The target is microsomal glutathione S-transferase 2 from Dreissena polymorpha.

Target sequence: MSSLELKDFVWVGVIAVGHAFQLGHAATEVAVLRRKYKINPPTMDGPPDFLRAVRAQQNCLEFSVPFEIVLWTSAAFCHQAPTAMLGMVYLYARQRYIKGYIEAAEKRVPPFWLSIRALQGLSVLSITGLINVVLREYAGVNLVAMARERIF

Starting minibinder: MEEFFEKFPKTLKAIKNGDDSDELLKKLFSLFFKDMKEYEEEAKKKMYESDDDDDDPEGDMLGYFLIFLFVFFLILLVVALKLIKEKKKKK

Predicted starting complex, target first:
């Protein structure tokens, strides 16, 4: 694209704001359980559902940085539509992860791996887009166009 | 994964020189599809075996994700270099 417009990023922006609310929701689940069980900071110890809520929040926070990085990199250097689709899959997977983990440890496993698949997809788009821009600007090679020709 | 890191200096040298690009692609594809898949299955098993203990197998998956990124970058770099060579041959 020869021009950069706000409409090219609006849906990724919605996903990023939704991600922020999701992280807040994970923290709220911990806060609700602290009040229920009268568990005051700074301890992270408590009944099993509290421990699982704490670990769900911690994992979501740990993965939040790589998710946001590949989300915006993919949108800027590849394409908004597939980026937004994978971002929605990630948010869906992480919502299931938070709820599932609090219910039982084994319920976290399928949604965790769905979130990994979304991250992998965003990473593929990010790296492909970055390398394609570099190749276009410095070697006159369009990697994505060549791949499309070989598939179609 | 340990096999990939042991071979990493040779991998970088091969990319720089371009001498072993086809064999490098085979090794990278093997690492990407076989070794990474085996690691994923083992990690998934550990997640089901983990039950409210101090271990955090999900935390180890951040490292796995970074390795996935790096391997995919190497695969795409090698493919890009081969395509550049093909384009130069046409001239």
């Amino acid at each position: 694209m020869s021009s950069l417009e706000l409409k090219d990023f609006v849906w990724v922006g919605v996903i990023a704001v939704g991600h922020a609310f999701q992280l807040g929701h994970a923290a709220t689940e911990v806060a609700v359980l602290r009040r229920k069980y009268k568990i005051n900071p700074p301890t992270m110890d408590g009944p099993p559902d509290f421990l699982r809520a704490v670990r769900a929040q911690q994992n979501c926070l740990e993965f939040s940085v790589p998710f946001e990085i590949v989300l915006w990199t993919s949108a800027a250097f590849c394409h908004q539509a597939p980026t937004a689709m994978l971002g929605m899959v990630y948010l869906y997977a992480r919502q299931r992860y938070i709820k599932g983990y609090i219910e039982a440890a084994e319920k976290r496993v399928p949604p965790f791996w769905l979130s990994i698949r979304a991250l992998q997809g965003l990473s593929v788009l990010s790296i492909t887009g970055l390398i394609n821009v570099v190749l276009r600007e410095y070697a006159g090679v369009n990697l994505v166009a060549m791949a499309r020709e070989r598939i179609f | 994964m340990e096999e990939f890191f042991e071979k990493f200096p040779k991998t970088l040298k091969a990319i720089k020189n371009g001498d072993d690009s086809d064999e490098l692609l085979k090794k990278l594809f093997s690492l990407f599809f076989k070794d990474m898949k085996e690691y994923e299955e083992e990690a998934k098993k550990k997640m089901y075996e983990s039950d409210d203990d101090d271990d955090d197998p999900e935390g180890d998956m951040l490292g796995y994700f970074l390795i996935f990124l790096f391997v995919f970058f190497l695969i795409l770099l090698v493919v890009a270099l081969k395509l550049i060579k093909e384009k130069k041959k046409k001239k």

All structures and effects described here were computed with a prediction model, not measured, and real binding may differ.

The first variant was D52L + L76M. The binder's loop residue D52 had grazed target R55, and L76, in helix 3, had rested against target I127, T128 and I131. The pair was predicted to improve binding and became the working design. M76 kept the same partners, while L52 lightly touched target R52, R55 and Y101. These small changes did not explain the gain.

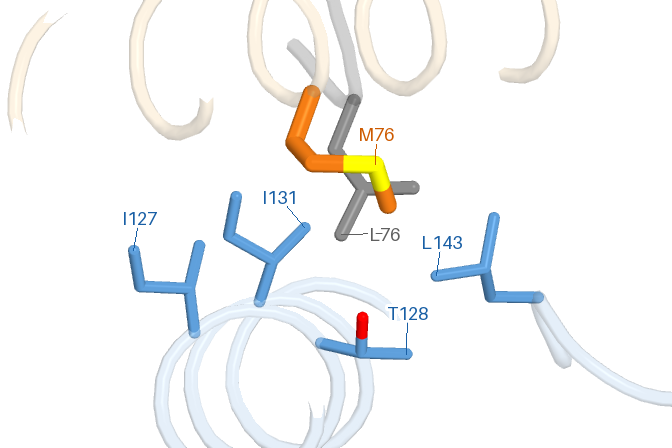
L76M near target I127, T128, I131 and L143, with the old side chain gray, the new one orange and target residues blue. Dashes in these pictures mark polar contacts in a single prediction; only those that persist from model to model count as bonds in the text.

In K7Q + F65L + K82R, only the binder's F65 had held steady contacts, with target P66, L119 and S123. Affinity was expected to rise, and all three substitutions were kept. L65 met target F63, I116 and L119, and binder D51 gained a salt bridge to target R52. Leucine may have fitted this hydrophobic patch better, though its effect was not isolated.

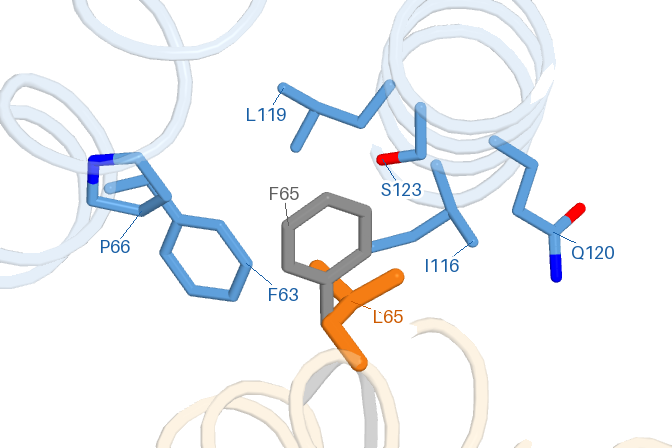
F65L among target F63, P66, I116, L119, Q120 and S123.

Y64F removed the hydroxyl from a helix 3 tyrosine that had brushed target Q120. It was predicted to impair binding and was dropped. F64 still only skimmed Q120, and binder M61 lost target I116. The hydroxyl may have suited this polar neighbor, but the contacts gave little evidence.

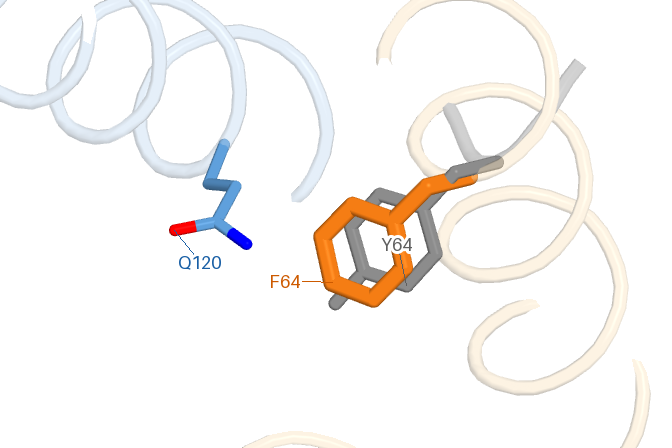
Y64F beside target Q120.

L65R + K87M altered the binder leucine lying against target F63, I116 and L119, and a lysine that had touched target V141 and hydrogen-bonded to the G140 backbone. The variant was expected to reduce affinity and was set aside. R65 hydrogen-bonded to target S123 but left F63 and I116, while M87 lay against target A139 and V141 without the backbone bond. Charge in a hydrophobic patch, or the missing bond, may have been responsible.

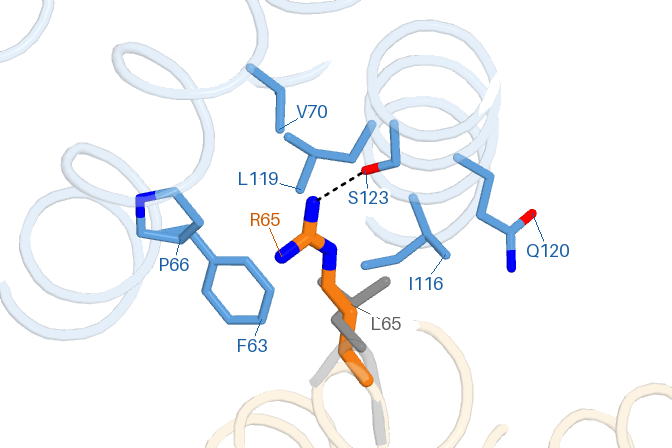
L65R among target F63, P66, V70, I116, L119, Q120 and S123.

Next came L52Y + L62N + L77I + K87Q. The binder's L52 had contacted target P48, L51, R52 and R55; L62, target E62 and F63; L77, faintly, target I131; and K87, target G140 and V141. Predicted binding was impaired, so the working design stood. Y52 and I77 had no stable partners, and N62 and Q87 made only glancing contacts. The combined loss of packing and the G140 bond was a plausible cause.

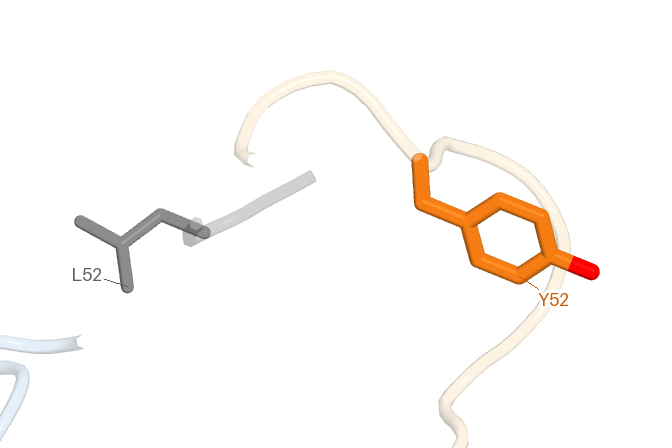
L52Y, with the old binder laid onto the new pose and no target residue near enough to draw.

L69M + L83A changed two helix 3 leucines, the former against target S123 and I127, the latter against target M146. This was expected to enhance affinity and was carried forward. Both new residues retained those partners. Binder E86 also reached M146, and binder D22 formed a salt bridge with target R150, perhaps because the smaller alanine allowed a closer approach.

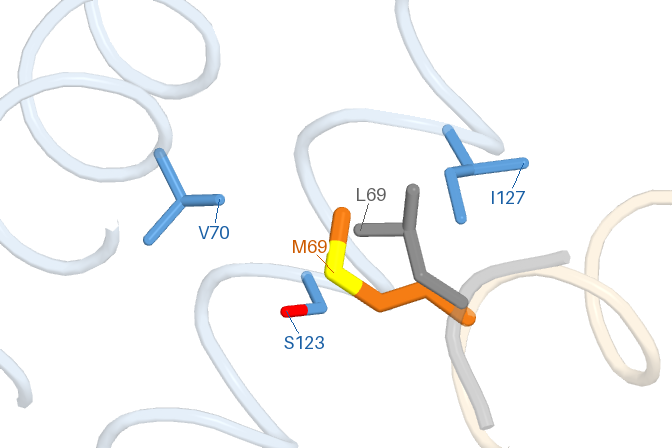
L69M with target V70, S123 and I127.

D22Y + L62E + F68W + I84K replaced the binder's partner for target R150 and three hydrophobic residues: L62 at target E62 and F63, F68 at target Q120 and V124, and I84 at target L135 and A139. It was predicted to impair binding severely and was discarded. The model could not place the binder reliably, so no new contacts could be read. Repulsion between the new glutamate and target E62 was one possible cause among several.

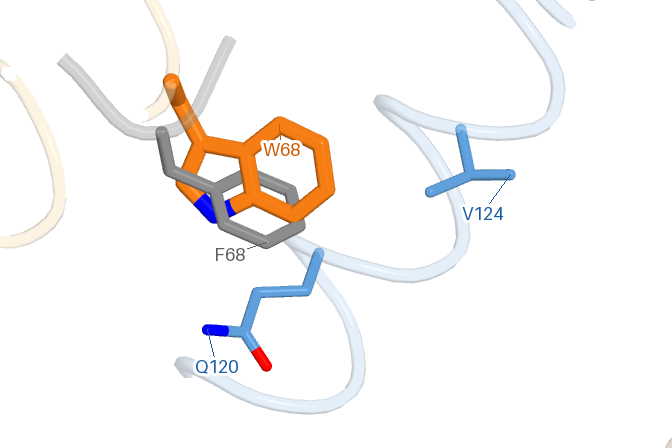
F68W with target Q120 and V124.

L62M alone changed the binder leucine next to target E62 and F63. Expected affinity stayed about level, and leucine was retained. Methionine kept both partners and added target P66, suggesting that either hydrophobic side chain could serve here.

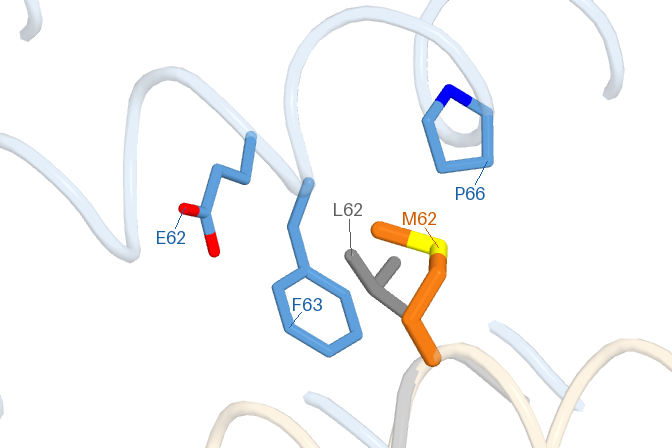
L62M with target E62, F63 and P66.

In E40P + A80G, the binder's helix 2 glutamate had leaned on target W113, formed a salt bridge with R117 and hydrogen-bonded to Q120, while A80 had touched target L135. The pair was predicted to impair binding and was not kept. P40 held only W113, and G80 scarcely reached L135. Lost polar contacts probably mattered, and both proline and glycine tend to destabilize helices.

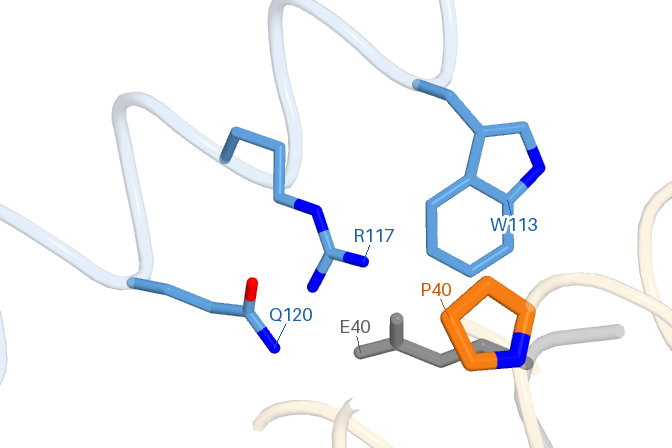
E40P facing target W113, R117 and Q120.

L52N + E58D + R82K + I84Q followed. The binder's L52 had lain against target P48, L51, R52 and R55, and E58 had engaged target N59, Y97, R108 and F112. Binder R82 had sat near target R150, and I84 against target L135 and A139. Little change in binding was predicted, and none was adopted. D58 preserved the Y97 hydrogen bond and R108 salt bridge, and K82 remained near R150. N52 lost its contacts and Q84 nearly did, suggesting that packing at these positions was dispensable.

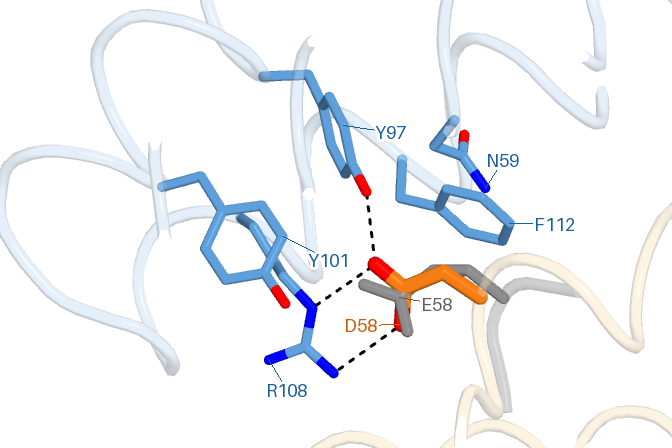
E58D among target N59, Y97, Y101, R108 and F112.

D54S + L62M paired a binder loop aspartate lacking stable contacts with the leucine at target E62 and F63. Affinity was expected to remain much the same, leaving the working design unchanged. S54 just grazed target R55, and M62 again added target P66 without evident benefit.

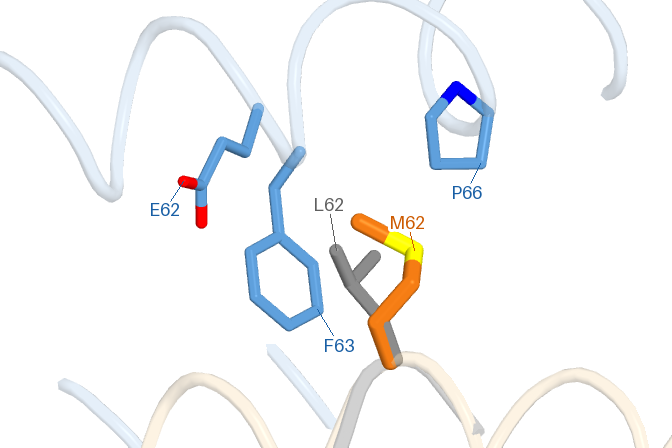
L62M, from the variant with D54S, beside target E62, F63 and P66.

In L25I + Y64F, the binder's L25 had had no regular partner, while Y64 had by then been hydrogen-bonding to target Q120. Predicted binding hardly moved, and the pair was left out. I25 gained no partner, and F64 settled against target W113. That packing may have offset the lost bond, so the cost of removing the hydroxyl seemed to depend on context.

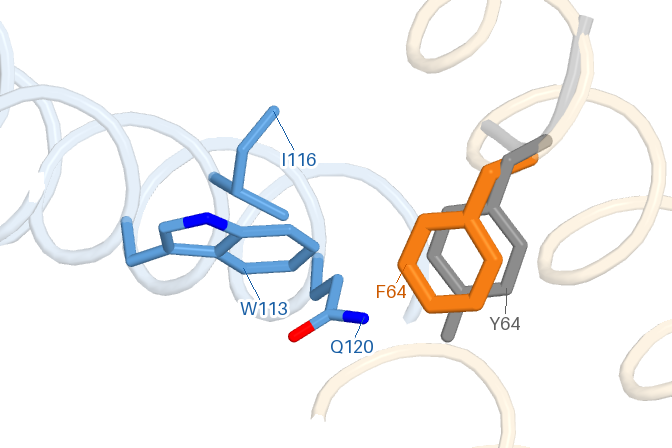
Y64F with target W113, I116 and Q120.

D51P + P57I + V71Q + F73L spanned the binder's loop and helix 3. D51 had formed a salt bridge with target R52 and touched A105. P57 had skimmed target R108, V71 had had no steady contact, and F73 had met target I127 and I131. The set was predicted to improve binding and became the working design. The P51 backbone hydrogen-bonded to target Y101, and binder D53 and D56 formed salt bridges with target R55. L73 kept I127, while I57 and Q71 had no stable partners. A reshaped loop may have presented its acidic residues better, though no substitution could be credited alone.

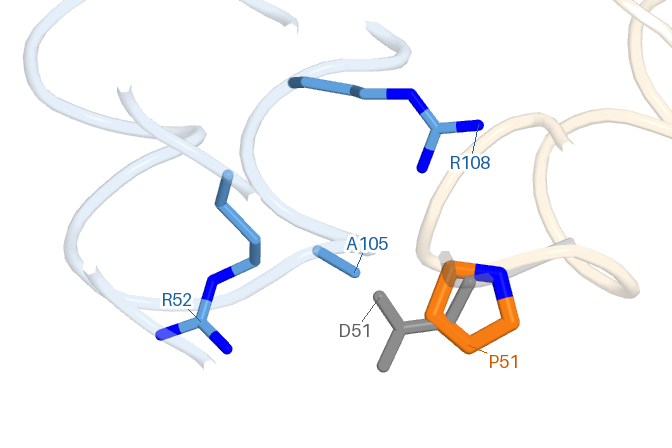
D51P near target R52, A105 and R108.

A43L enlarged a helix 2 residue resting on target W113. This single substitution was expected to enhance affinity and was retained. Leucine kept the same partner and probably covered more of its ring. The loop also shifted, with binder D53 replacing P51 as the hydrogen-bond partner of target Y101.

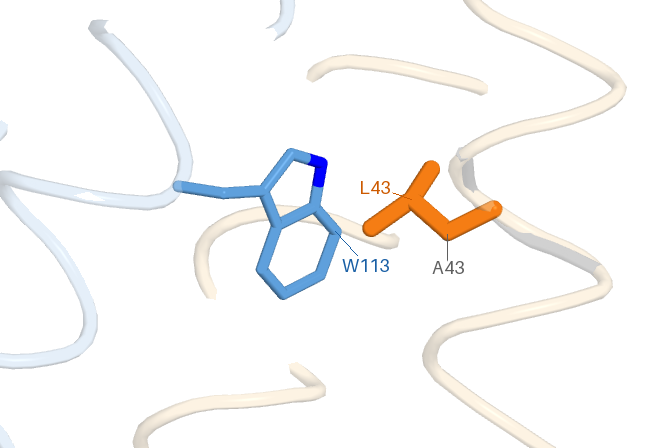
A43L against target W113.

M61Q + F72Y added polar groups where the binder's M61 had contacted target F63 and F112, and F72 had contacted target V124 and I127. No real change in binding was predicted, and neither was kept. Both preserved their packing, with Q61 hydrogen-bonding to target N59 and Y72 to target T128. The new bonds may only have balanced those that binder D53 and E58 lost.

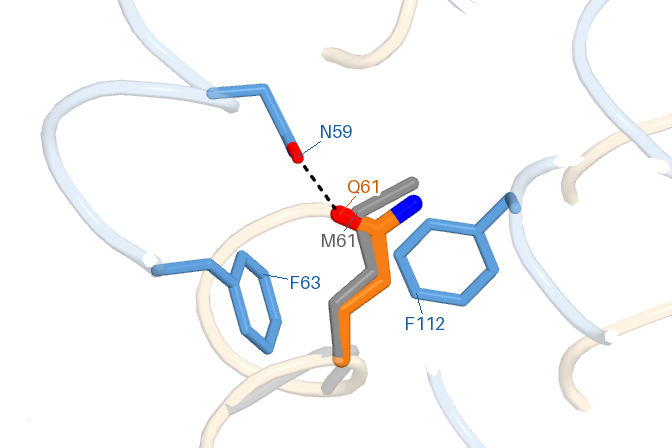
M61Q with target N59, F63 and F112.

The best design overall was the A43L variant, which also carried K7Q + D51P + D52L + P57I + F65L + L69M + V71Q + F73L + L76M + K82R + L83A. It was predicted to bind far better than the start, with a confidently modelled interface.

Final sequence: MEEFFEQFPKTLKAIKNGDDSDELLKKLFSLFFKDMKEYEEELKKKMYESPLDDDDIEGDMLGYLLIFMFQFLLIMLVVALRAIKEKKKKK

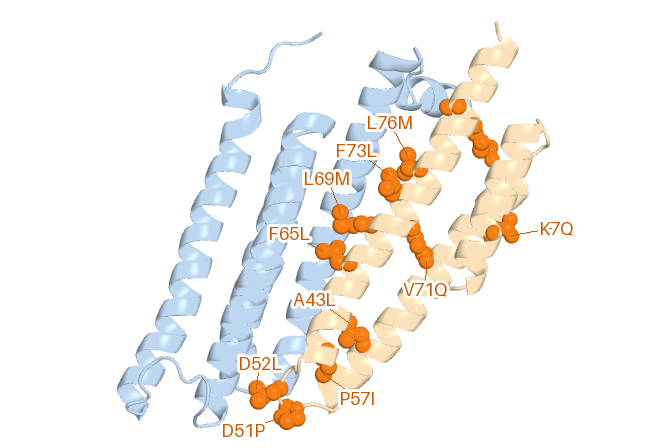
The final complex, with the target pale blue, the binder pale orange and side chains that differ from the start as orange spheres.

Overall, the predictions favored a largely hydrophobic helix 3 face, with binder positions 61, 62, 65, 68, 69, 72, 73, 76 and 80 lying along target F63, F112 and the stretch from L119 to L135. Around target W113, they favored leucine at binder position 43, supported by M47 and Y64. Acidic side chains suited the target's arginines: binder E40 at R117, D53 at R108, E58 at R55 and E86 at R150. Binder K87 supplied a hydrogen bond to the target's G140 backbone.

Methionine at binder position 62, aspartate at 58 and tyrosine at 72 appeared tolerable but brought no predicted gain. The predictions disfavored variants with charged or polar residues at 62 or 65, helix breakers at 40 and 80, or K87 replaced, although each of these was tested only alongside other substitutions.